# A minibinder against a DUF1330 domain-containing protein

Target, a DUF1330 domain-containing protein from Gammaproteobacteria: MIVISNFEVTKGYEVWKKAFESNEAMRQKNNVKVIAYGHEKGNESNVYTVVEMNSIEDKKLKEPNMIESRENAGVNHASLKITSLSE

Starting binder, 92 residues: MKILSSLPLEERVKLLYEELEFVLKEYFDMSVEDLAKRAPSPEDFLRKARSYYGVAKAYYEDDNISEEVIKAMTPEVMKEIYKEALEKIKNQ

In silico complex, binder last:
Amino acid sequence: MIVISNFEVTKGYEVWKKAFESNEAMRQKNNVKVIAYGHEKGNESNVYTVVEMNSIEDKKLKEPNMIESRENAGVNHASLKITSLSE
Amino acid sequence: MKILSSLPLEERVKLLYEELEFVLKEYFDMSVEDLAKRAPSPEDFLRKARSYYGVAKAYYEDDNISEEVIKAMTPEVMKEIYKEALEKIKNQ
């Protein structure tokens, strides 16, 4: 399934991008394929990611360590929006 | 936010403690006290609470999960919730 995520980053786009790219091994372990990522043109704080995954694992996405890791990368979870595309 | 901010602080603390407890238990299998144990300061507790609530809002589309609750998580209210949660831990 294709999942689109949108969120604000509060520590700068490059801090988020480095953290996001550093997690590729973990994404491969969980069968998550990055299709695209970036920020809105003209708004470096407004980030989008597009990934393909088998399913959304509620417990894995909400693991305390995963939430903390995204917080450290500057993700504002209060702004988080998730859209799943059906086939 | 206007509705919750019109209430006395004590009542806002009680209502928000109960709301946070519901969301943490329902979607994360944890208590408010569990979250407070992980936070070294009331500021960190506020950030964590907003993060967990935001994740629940994004993933579960539950009508009981509202952006107004996130806005009601002010430093003043969350400091008192943090203090109350830590006191409950000491009394166990």

The site was a largely helical face of the target, with hydrophobic residues (Leu61, Pro64, Ile67, Ala78, Leu80, Ile82) among polar ones (Lys62, Glu68, Glu71, His77). The binder met it mainly through helix 3, with further contacts from helices 1, 2 and 4. All structures and effects on binding described here were computed, not measured. Each trial altered the parent sequence, meaning the best design up to that point.

## Helix 4 and the hydrophobic face of helix 3

Trial 1, I70R in binder helix 4, was predicted to diminish binding. Ile70 had rested against target Ala78, whereas the arginine variant could not be placed reliably on the target. A long, charged side chain is probably a poor partner for alanine's methyl group.

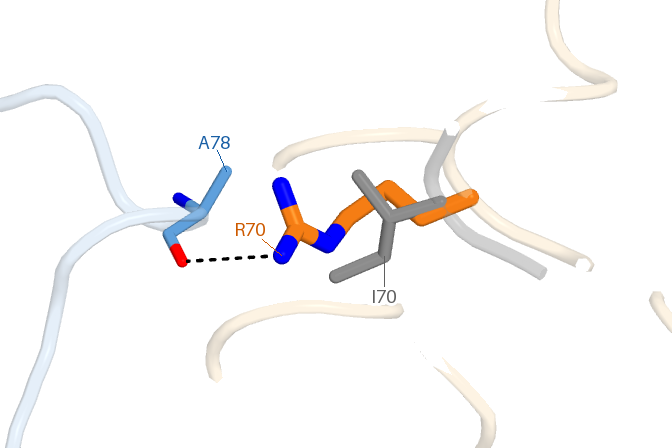
I70R near Ala78, with the old side chain in gray, the new one in orange and the target in blue. Only one of the repeated predictions is pictured each time, with dashes for its possible hydrogen bonds; a bond that most other predictions lack is treated as absent in the text.

In trial 2, V55E+A58D+Y60F was predicted to diminish binding sharply, and no dependable complex emerged. In the parent sequence, Val55 lay against target Ile67 and His77, Ala58 against Leu80 and Ile82, and the loop residue Tyr60 hydrogen-bonded to Asp58 and Lys62 of the target. The swaps put acids on a largely nonpolar surface and removed a bonding hydroxyl. Any of them could have been responsible.

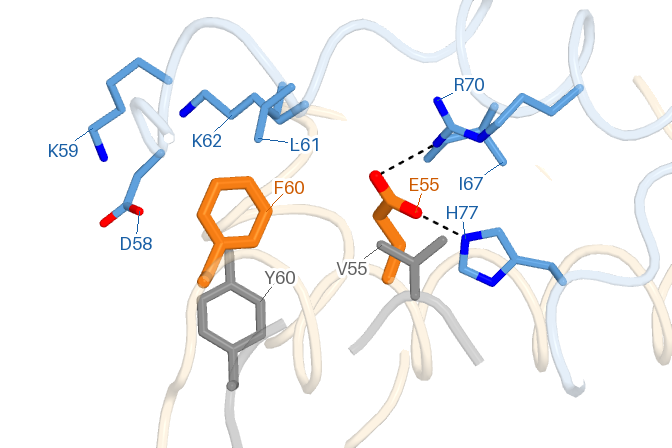
V55E and Y60F, with target Asp58, Leu61, Lys62, Ile67 and His77.

Y52F, in trial 3, was predicted to boost binding. Tyr52 on helix 3 had contacted target Ile67, and Phe52 reached Pro64 as well, suggesting that a ring without the hydroxyl suited this nonpolar patch better. Elsewhere, binder Arg38 gained a hydrogen bond to target Asn65 and a salt bridge to Glu68, and binder Lys48 settled against Glu68, while binder Arg47 lost its salt bridge to Glu71. Y52F entered the parent sequence.

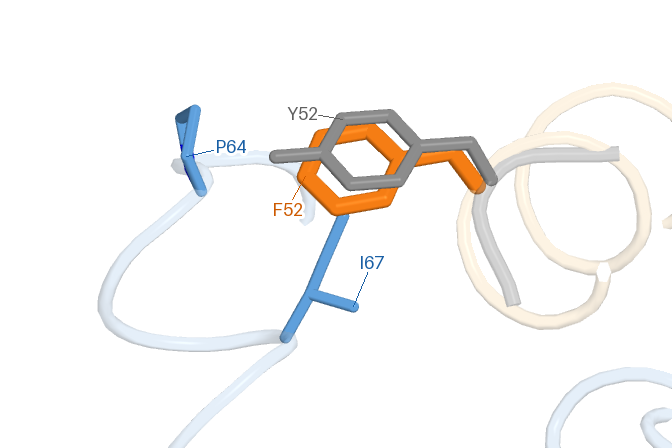
Y52F beside target Pro64 and Ile67.

Trial 4 tested F52S, which was predicted to diminish binding greatly. With serine replacing the ring that had covered target Pro64 and Ile67, the binder's position became uncertain. Serine is likely too small and polar to cover that patch, so Phe52 stayed.

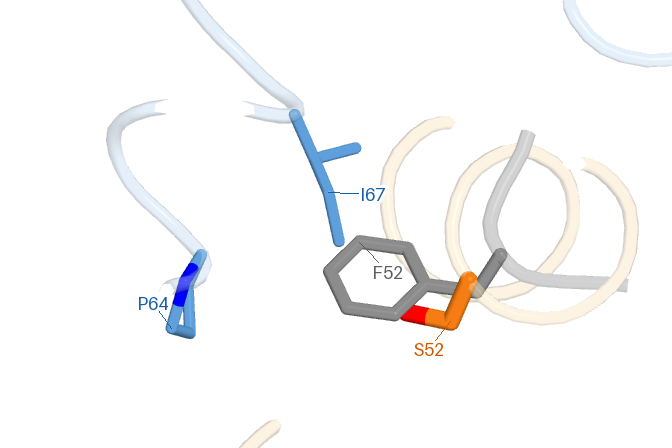
F52S beside target Pro64 and Ile67.

## Along helix 3

R50P, in trial 5, left predicted binding about the same. Arginine and proline alike only grazed target Ala78. Binder Lys48 no longer lay against target Glu68, and binder Tyr60 lost its hydrogen bond to Lys62, at no evident cost. Proline often disrupts helices, so this tolerance may not generalize. The swap was not kept.

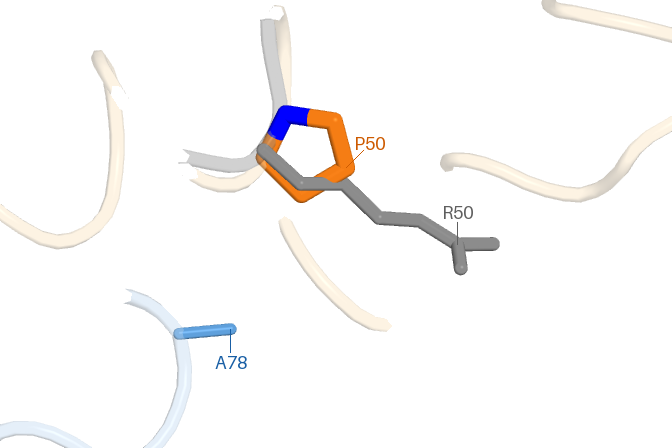
R50P near target Ala78.

For A58N, in trial 6, the prediction was strongly diminished binding. Binder Ala58 had fitted against target Leu80 and Ile82. Asn58 kept the Leu80 contact and hydrogen-bonded to the backbone of target His77, Ala78 and Leu80, but lost Ile82, and the bond from binder Tyr60 to Lys62 also disappeared. The new hydrogen bonds apparently did not compensate for putting a larger, polar group where a methyl had fitted.

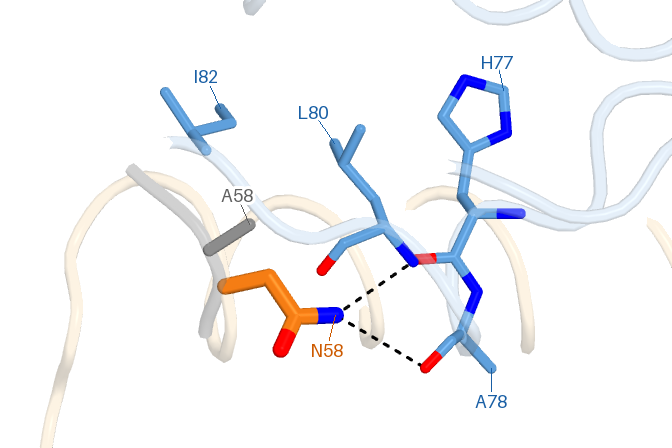
A58N with target His77, Ala78, Leu80 and Ile82.

K48R was predicted to diminish binding in trial 7. Binder Lys48 had lain along target Glu68 while forming a salt bridge with Glu71; Arg48 only formed a salt bridge with Glu68. Binder Arg47 regained its bridge to Glu71, but Arg38 lost its hydrogen bond to target Asn65. As the charge was unchanged, lysine's slimmer shape may have fitted these glutamates better.

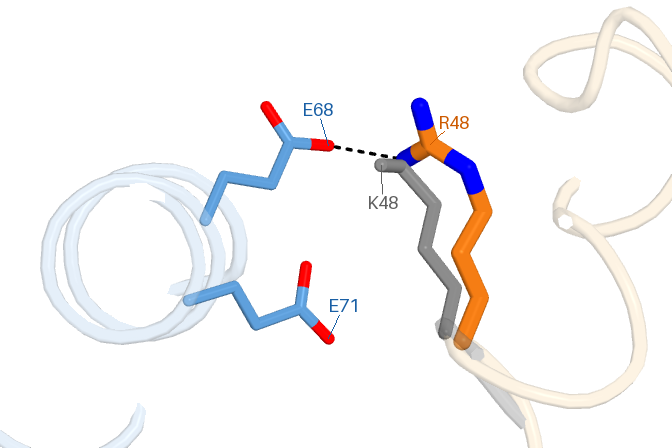
K48R with target Glu68 and Glu71.

In trial 8, R47F made little difference to predicted binding and was not kept. Binder Arg47 had leaned on target Glu71, which Phe47 merely brushed. Neither that contact nor the positive charge seemed essential.

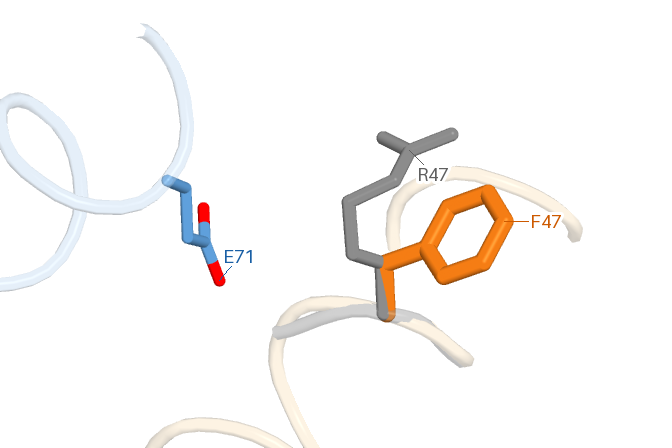
R47F near target Glu71.

Trial 9 introduced S51F, and predicted binding diminished steeply. Binder Ser51 had nestled against target Glu71 and His77, hydrogen-bonding to Glu71, whereas the variant had no well-defined binding mode. Phenylalanine cannot make that bond and probably needed more room than was available.

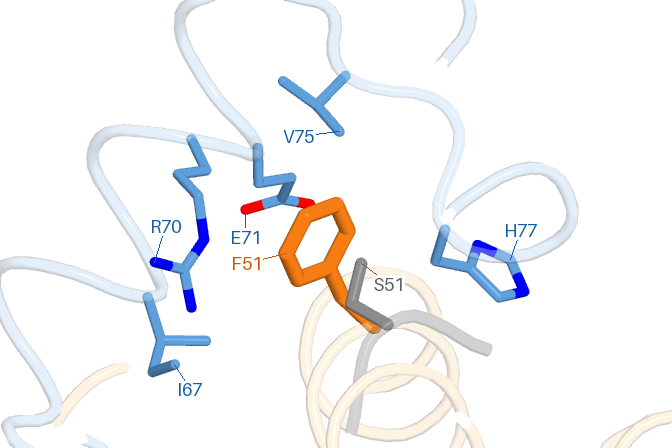
S51F among target Ile67, Arg70, Glu71, Val75 and His77.

## Helix 4 and the end of helix 3

With I70M, in trial 10, predicted binding was essentially unchanged. Methionine lay against target Ala78 as isoleucine had. Alongside the arginine result, this suggested that nonpolar character mattered more than exact shape here. Ile70 remained in the parent sequence.

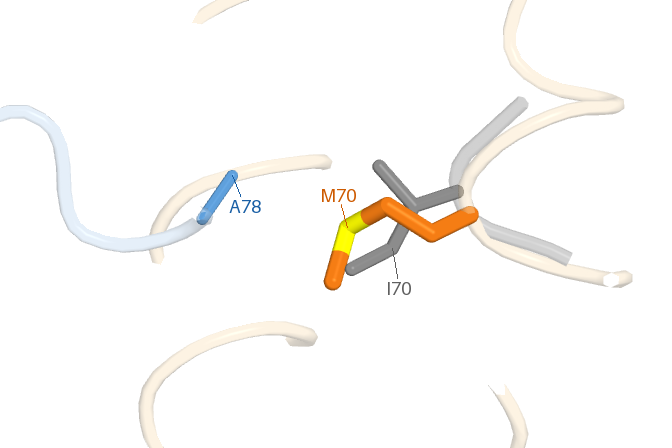
I70M beside target Ala78.

Y59F, in trial 11, also had no appreciable effect on predicted binding. Tyr59, at the end of binder helix 3, had contacted target Leu61 and Ile82, and Phe59 added Ile56 and Lys62. The hydroxyl seemed dispensable, but the wider contact brought no advantage, and the swap was set aside.

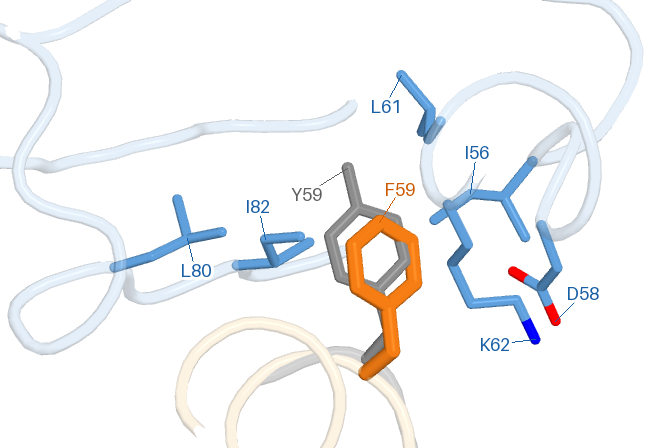
Y59F with target Ile56, Leu61, Lys62 and Ile82.

## Helices 1 to 3 and a connecting loop

Trial 12 combined F28Y+R47E+F52L and was predicted to diminish binding severely. Phe28 on binder helix 1 had touched target Lys62 and Ile67, Arg47 had touched Glu71, and Phe52 had covered Pro64 and Ile67. The variant could not be docked with confidence. An added hydroxyl by Ile67, an acid facing Glu71 and the loss of the ring at position 52 were all plausible causes, but could not be separated.

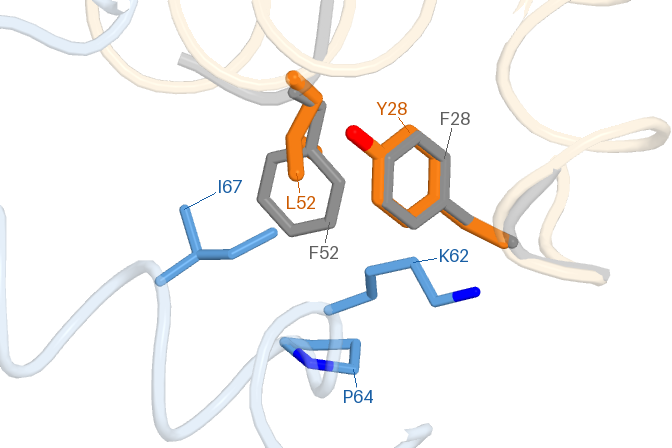
F28Y and F52L, with the variant laid onto the earlier design's pose, near target Lys62, Pro64 and Ile67.

M30E+R38Q+S51Y, in trial 13, was likewise predicted to diminish binding heavily, leaving the complex unresolved. Met30, in a binder loop, had only skimmed target Pro64. Arg38 on helix 2 had contacted Pro64 and bonded to Asn65 and Glu68, and glutamine could not preserve its salt bridge. Tyr51 put a ring where serine had met target Glu71 and His77. That echoed S51F, although this trial could not apportion the loss.

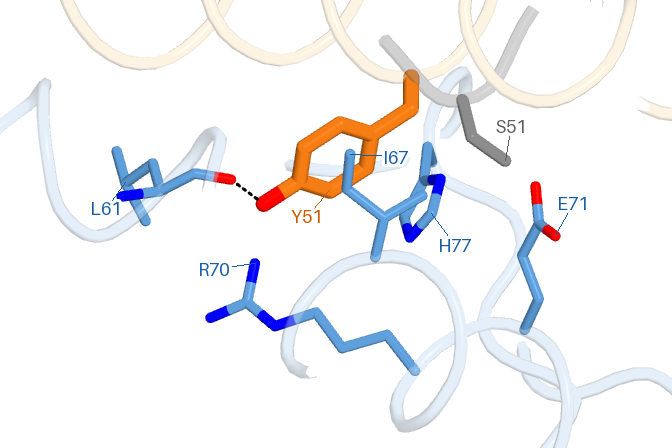
S51Y among target Leu61, Ile67, Arg70, Glu71 and His77.

Trial 14, Y59Q, was predicted to boost binding. Binder Gln59 kept tyrosine's contact with target Leu61 but gave up Ile82. Meanwhile, binder Val55 gained contact with Leu61, and the backbone of binder Tyr27 recovered a hydrogen bond to target Lys62. Since phenylalanine had made no difference here, replacing the rigid ring with a flexible side chain may have let neighboring residues settle closer. Y59Q joined Y52F in the parent sequence.

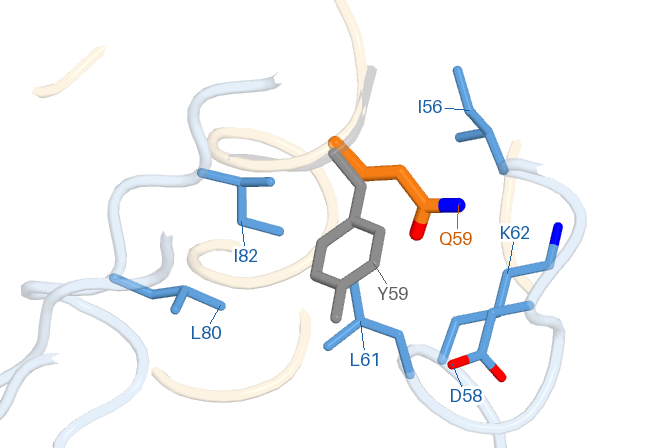
Y59Q with target Ile56, Leu61, Lys62 and Ile82.

In trial 15, R47F+S51Y+A58L was predicted to diminish binding markedly. The parent's contacts, from Arg47 to target Glu71, Ser51 to Glu71 and His77, and Ala58 to Leu80 and Ile82, gave way to an uncertain arrangement. R47F alone had been neutral in an earlier parent, so crowding at positions 51 or 58, or both, was the likelier explanation.

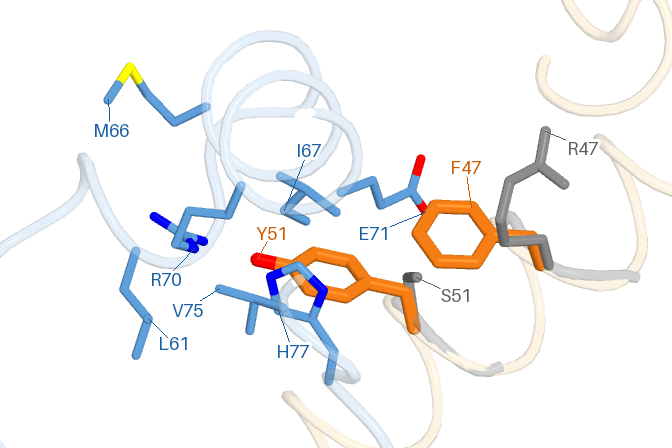
S51Y and R47F, with the variant laid onto the earlier design's pose, near target Ile67, Arg70, Glu71 and His77.

## Helices 1 and 5

L15K+E19I+E76D, in trial 16, was predicted to boost binding. Binder positions 15 and 19 on helix 1 and position 76 on helix 5 had no persistent target contact before or after, so the contacts did not explain the gain. An effect on the binder's own fold or charge was possible, but no single swap could be credited. All three were kept.

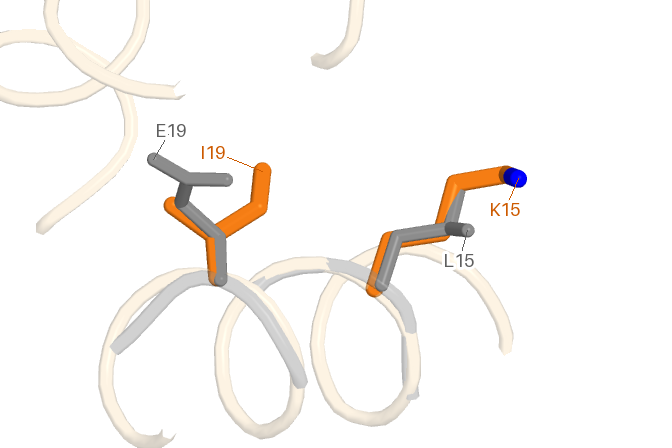
L15K and E19I, with no target residue close enough to be drawn.

## What the target wants from a binder

The best design carried L15K+E19I+Y52F+Y59Q+E76D. Its interface was modelled with confidence, and its predicted binding was far better than that of the starting design.

Final binder: MKILSSLPLEERVKKLYEILEFVLKEYFDMSVEDLAKRAPSPEDFLRKARSFYGVAKAQYEDDNISEEVIKAMTPDVMKEIYKEALEKIKNQ

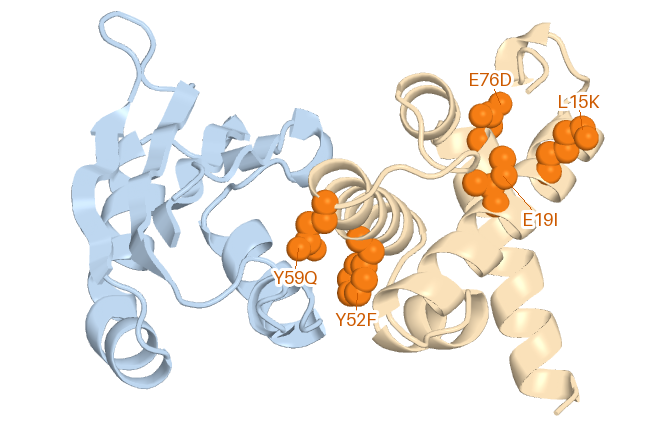
The final complex, with the target in pale blue, the binder in pale orange and side chains that differ from the start as orange spheres.

The predictions favored a close-fitting helix 3. Binder position 52 did best with phenylalanine over target Pro64 and Ile67. Small residues were preferred on either side: Ser51, hydrogen-bonded to target Glu71 and His77, and Ala58, against Leu80 and Ile82. Val55 supplied nonpolar contact with target Leu61, Lys62, Ile67 and His77, though it was never changed alone. At position 59, glutamine beside target Leu61 and Lys62 did better than either aromatic residue tried.

Around this core, the models favored lysine over arginine at binder position 48, facing target Glu68 and Glu71, and isoleucine or methionine at position 70, facing Ala78. The final design also retained Arg38, bonded to target Asn65 and Glu68, and held target Lys62 with Phe28, Tyr60 and the backbone of Tyr27, although those contributions were not isolated. Binder positions 47 and 50 each tolerated a very different side chain.

The predictions argued against a bulky ring at binder position 51, a small polar residue at 52, a larger side chain at 58 and arginine at 70, and, less certainly, against acids facing the target's hydrophobic patches. Extra contacts or hydrogen bonds did not by themselves mean better predicted binding; the fit of each side chain appeared to matter more.